Student: What is the target?

Tutor: UPF0102 protein DRP58_08955 from Spirochaetota, possibly a single domain of it. The site is a helix with neighbouring loops and strands.

Student: Here is the target sequence: MNNISSSRQKVELGEKGEKIAEEYLKDCGYQILKRNYMVGHSDIDILAKNNDFLVFIEVRTKSNSDRGMPEDTLTKKKLWRMKKTAELYITFNHYQGLARLDAVCIVLDNLDKVRHIEHYEGVG

And the starting nanobody, numbered sequentially along its chain: QVQLVESGGGLVQAGGSLRLSCAASGYISSIDATGWFRQAPGKEREGVAAMHYKNDAKLYADSVKGRFTISRDKGKNTVYLQMDSLKPEDTATYYCAADNFDFLLGAYFQWGQGTQVTVSS

Predicted starting complex, target first:
Amino acid sequence: MNNISSSRQKVELGEKGEKIAEEYLKDCGYQILKRNYMVGHSDIDILAKNNDFLVFIEVRTKSNSDRGMPEDTLTKKKLWRMKKTAELYITFNHYQGLARLDAVCIVLDNLDKVRHIEHYEGVG
Amino acid sequence: QVQLVESGGGLVQAGGSLRLSCAASGYISSIDATGWFRQAPGKEREGVAAMHYKNDAKLYADSVKGRFTISRDKGKNTVYLQMDSLKPEDTATYYCAADNFDFLLGAYFQWGQGTQVTVSS
């Protein structure tokens, strides 16, 4: 029960974080193009357009800031994978404009209220 | 500085198969990804399949998933598109392109000449 419940809680936290990130980005003037889009071996959490940029967004969510920050999960390996995923999408779509890799990092409290959102532009 | 030459196009009956080849020469070490594109008369060129050279990740258009397979032979500097279960709507000129992308400078695409695929009903 604990392992199954913990796994469902992590999935639900991630899904909640992605919805929060999407609303945050819309409020910032981003046009959301895709969510959870499979590209090769990886998903793009959010694909958006803003001011002529095609923006590939990774969403990281934590429910308790005392156990580290969501930014701590953005490893060099994860960023490398994000970059390769973006490059594959760009080639497939013959995209010739500007592109950017971003992260949206969210901390929720125990009532699933947003404690903190940090948007890192140009992580790649 | 990369030259791309497609081959393998032709006329085939619906349900048949073709294998396209895209041979690369020149500064092939600069290539990040290669893609196959197609353009039917009166339509815009659209992506069909792509693969990234660093991790061999692949992406397919929904219309060709399960029917087309992109692959490459590193020793021959050649990328292939295996096209199975062909439909009349797959009729198009097929192009390969190589891409070197820089997040500051943008994409740099180099194109092959194209090869015609015609699928009769």

Tutor: All structures and binding changes here are a model's predictions, not observations. Each variant is compared with the parent, the best design so far.

Student: What does K58Y do in the binder's CDR2?

Tutor: Predicted binding is unchanged. Both residues hydrogen-bond to target G40 backbone to backbone, which probably leaves the side chain some freedom.

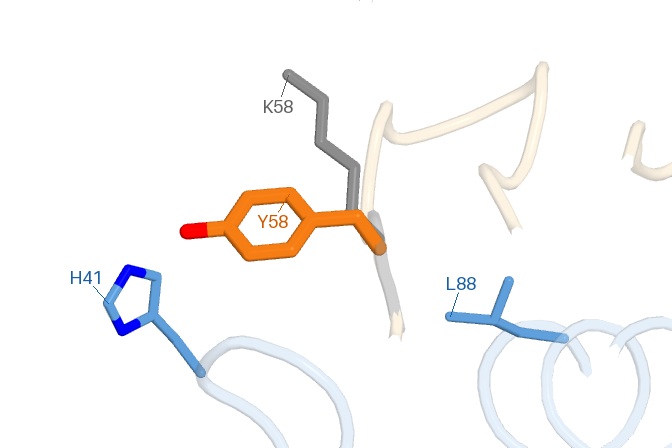
K58Y near target H41 and L88, with the old side chain gray, the new one orange and target residues blue. Dashes in these pictures mark polar contacts in a single prediction; the description keeps to bonds found in a majority of the models.

Student: And F109Y, in CDR3?

Tutor: It ranks about level in silico. Tyrosine stays against target H94 and Q96 and hydrogen-bonds to the backbone of Y95, but loses T91. These changes may cancel out.

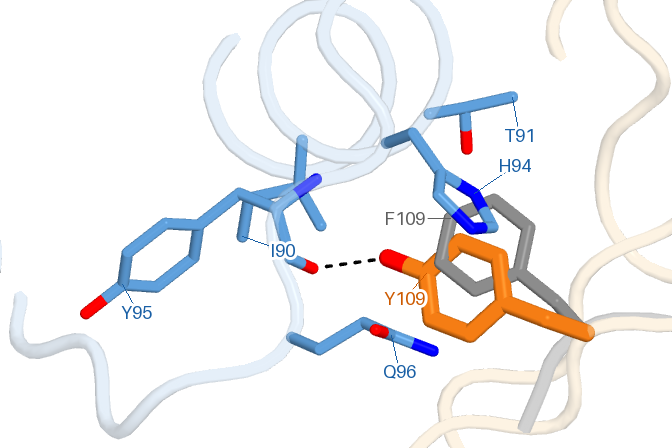
F109Y beside target T91, H94, Y95 and Q96.

Student: What about K58H+F103P?

Tutor: Predicted affinity is far lower, and the model cannot place the binder reliably. F103 in CDR3 lay against target K83, A99 and L101. Proline may distort that loop, but the two effects cannot be separated.

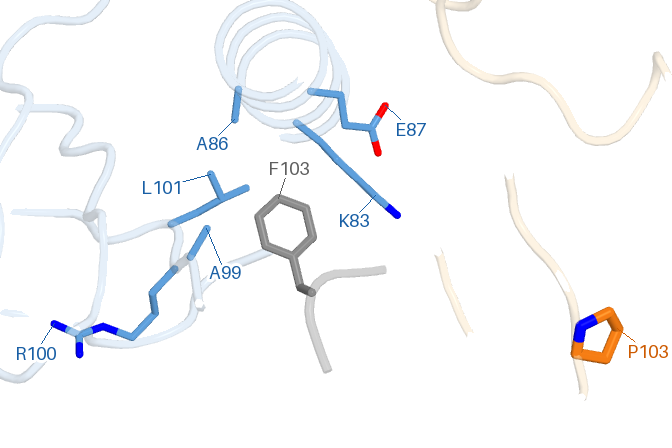
F103P overlaid on the parent's pose, near target K83, A99 and L101.

Student: How does K54G fare in CDR2?

Tutor: Predicted binding holds steady. Lysine rested on target K84, whereas glycine only grazes it and W80, so that contact seems dispensable.

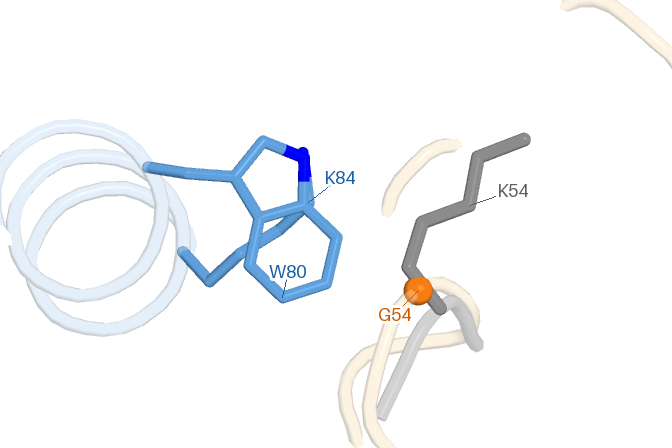
K54G beside target W80 and K84.

Student: And A33F+G106E?

Tutor: It underperforms badly in silico, with no dependable pose. A33 in CDR1 sat against target T91, and G106 in CDR3 brushed target G97. Either spot might lack room for a larger side chain.

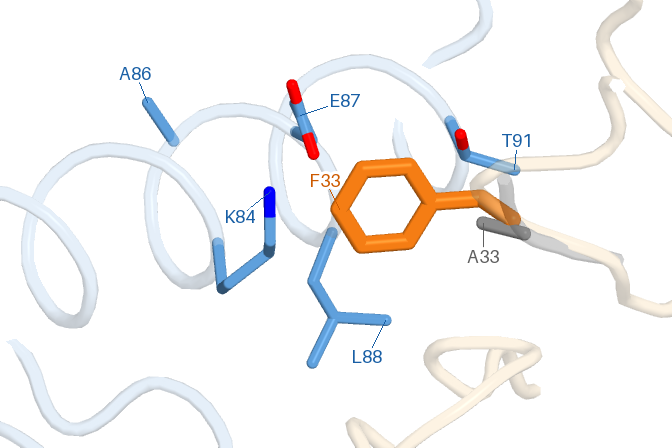
A33F overlaid on the parent's pose, near target E87, L88 and T91.

Student: What happens with A57I+F109L?

Tutor: Predicted binding is greatly reduced. In CDR2, isoleucine leans on target L88, which alanine hardly reached. Leucine keeps target H94 but loses T91 and Q96, and binder K54 leaves target K84. This variant alone cannot say which replacement matters.

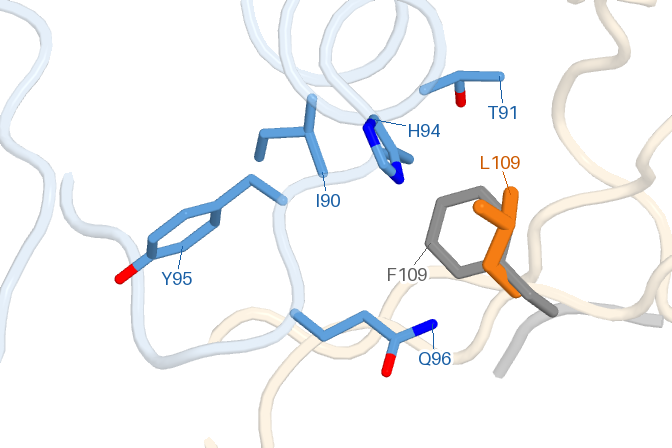
F109L beside target T91, H94 and Q96.

Student: And K54G+F103I?

Tutor: Predicted affinity stays about the same. Glycine only skims target W80, and isoleucine keeps none of phenylalanine's contacts with target K83, A99 and L101. This parent apparently manages without them.

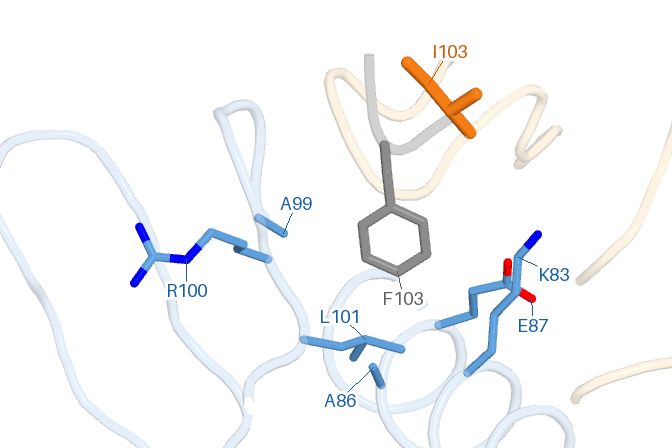
F103I near target K83, A99 and L101.

Student: What does F109L do alone?

Tutor: Predicted binding is essentially unchanged, although leucine again retains only target H94. The earlier drop therefore seems to come from A57I or the combination, perhaps through crowding at target L88.

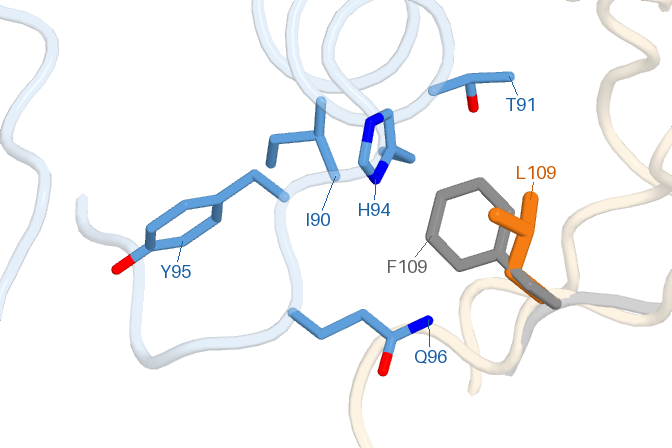
F109L near target I90, T91, H94 and Q96.

Student: What about A33G+L59K?

Tutor: It ranks far worse in silico, and its placement is uncertain. L59 in CDR2 covered the hydrophobic target residues V39, L88 and F92, where a charge would plausibly be costly. Glycine also removes the methyl that met target T91, so either could be responsible.

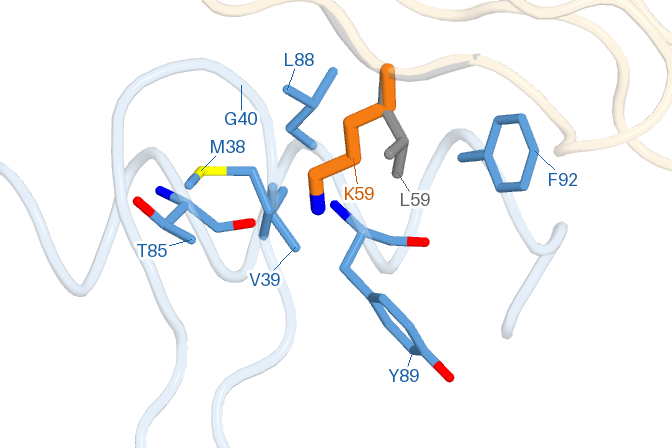
L59K overlaid on the parent's pose, near target V39, L88 and F92.

Student: And G35P+L59F?

Tutor: Predicted affinity falls sharply, and no trustworthy pose emerges. G35 in CDR1 lay just within reach of target T91. Proline could strain the backbone there, or phenylalanine could overfill leucine's space.

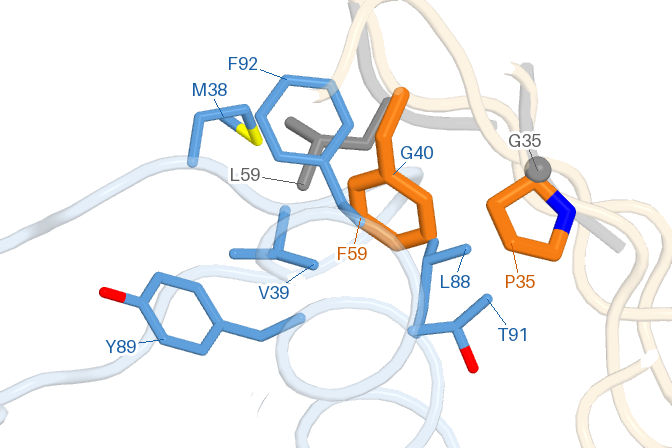
G35P+L59F overlaid on the parent's pose, near target V39, L88, T91 and F92.

Student: How about A107P in CDR3?

Tutor: It ties with the parent in silico. Alanine only brushed target I90, Y95 and Q96, and proline makes no lasting contact, so there was probably little to lose.

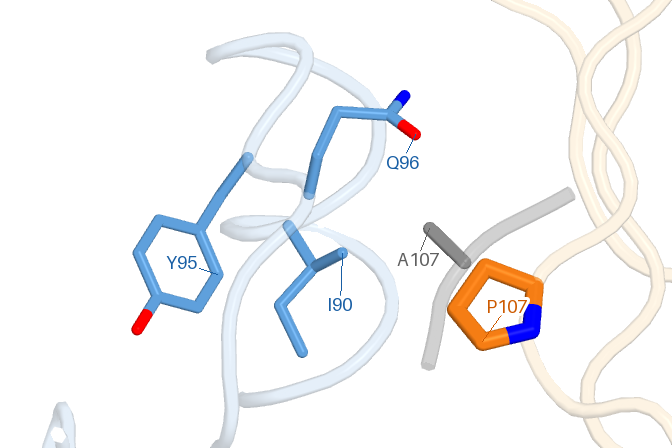
A107P near target I90, Y95 and Q96.

Student: And F101S+A107G, both in CDR3?

Tutor: Predicted binding is much reduced. F101 lay on target I90 and A99, while serine merely grazes target E87, and glycine has no stable contact. Lost hydrophobic cover is a plausible cause, but glycine could also loosen the loop.

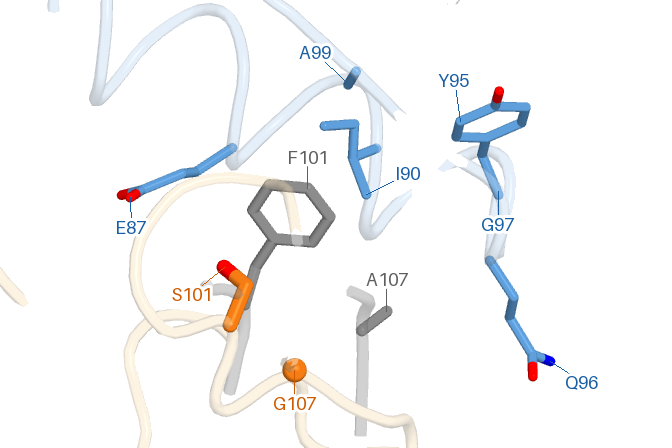
F101S+A107G near target E87, I90, Q96 and A99.

Student: What does H52W do in CDR2?

Tutor: Predicted affinity is far lower, with no reliable pose. Histidine nestled among target K84, E87 and L88 and hydrogen-bonded to E87. Tryptophan is probably too bulky to reproduce that fit.

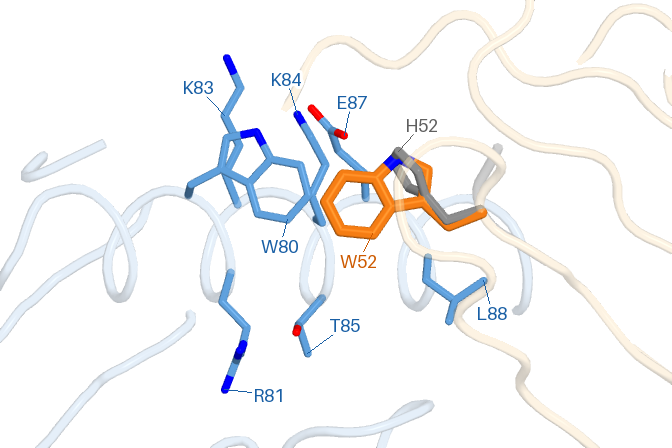
H52W overlaid on the parent's pose, near target K84, E87 and L88.

Student: And K58T+G106P?

Tutor: It outperforms the parent in silico and takes its place, so both replacements carry forward. Threonine keeps the backbone bond to target G40. Proline rests on target I90, where glycine only brushed G97. Binder L104 gains target A99, R100 and L101, while binder F101 loses target A99 and binder F103 loses its hold. Proline may reshape CDR3, though neither replacement is tested alone.

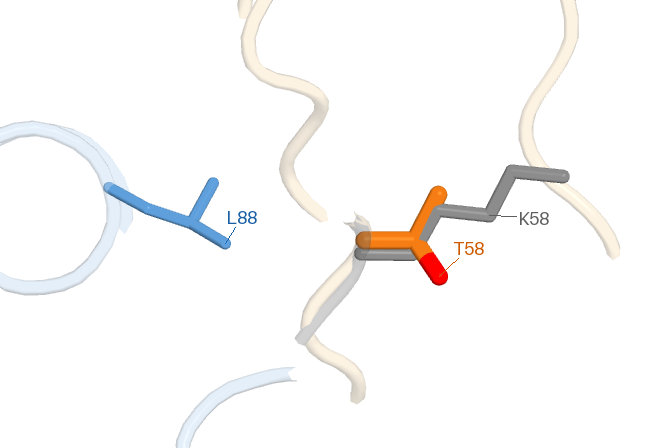
K58T near target L88.

Student: What does F103I do on this parent?

Tutor: It ranks far worse in silico, and the model finds no convincing pose. F103 has no persistent target contact in this parent, so contacts do not explain it. Since the replacement was tolerated alongside K54G earlier, its effect seems to depend on the surrounding sequence.

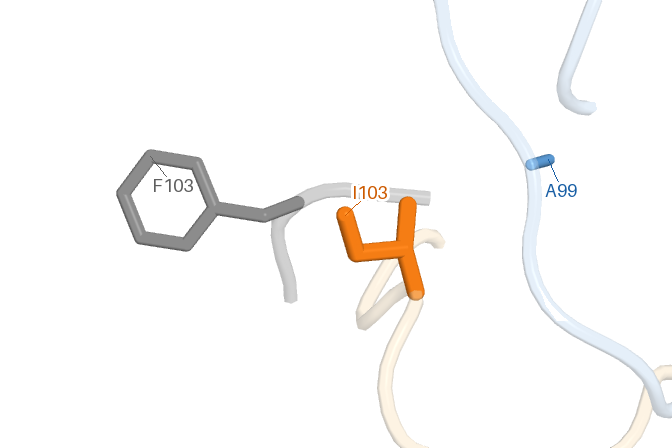
F103I overlaid on the parent's pose, near target A99.

Student: And D99Y in CDR3?

Tutor: Predicted binding is improved, and the replacement is kept. Aspartate touched and hydrogen-bonded to target T91. Tyrosine lies against both T91 and target H94, hydrogen-bonding to H94 instead. Binder A50, A61 and F103 also gain target T91, F92 and K83, respectively. The ring probably covers more surface while keeping a polar partner.

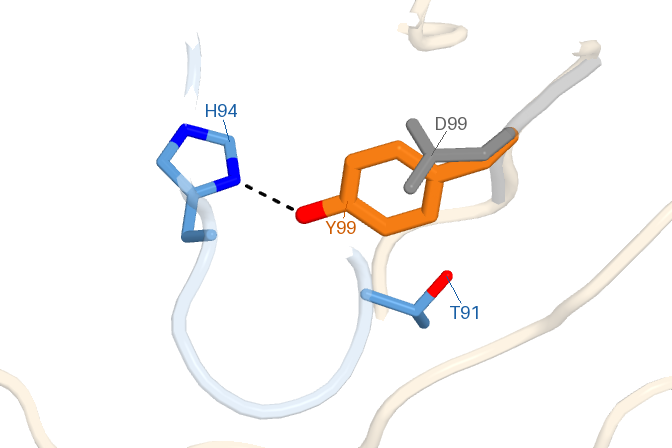
D99Y beside target T91 and H94.

Student: Which design is best overall?

Tutor: K58T+D99Y+G106P, whose predicted affinity is far higher than the starting design's, with a confidently modelled interface.

Its sequence is: QVQLVESGGGLVQAGGSLRLSCAASGYISSIDATGWFRQAPGKEREGVAAMHYKNDATLYADSVKGRFTISRDKGKNTVYLQMDSLKPEDTATYYCAAYNFDFLLPAYFQWGQGTQVTVSS

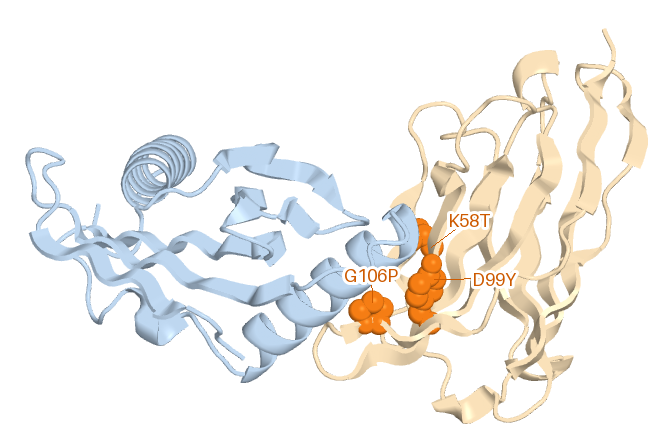
The final complex, with the target pale blue, the binder pale orange and side chains that differ from the start as orange spheres.

Student: So what does this target want from a binder?

Tutor: The predictions favor hydrophobic cover along its helix, with a few well-placed hydrogen bonds. Binder H52 supplies a compact polar ring for target E87, and binder Y99 an aromatic ring with a hydroxyl for target T91 and H94. Binder L59 covers target V39, L88 and F92, while framework F37 and W111 meet target H94. In CDR3, F101, L104 and P106 gather on target I90, with L104 reaching the adjoining strand.

Binder positions 54, 58, 107 and 109 tolerate some variation on the starting design, with 58 bonding through its backbone. The predictions argue against tryptophan at 52, and against isoleucine at 103 once K58T+G106P is present. More tentatively, since the evidence comes from paired replacements, they favor keeping binder A33, G35 and A57 small, L59 aliphatic and F101 large and hydrophobic.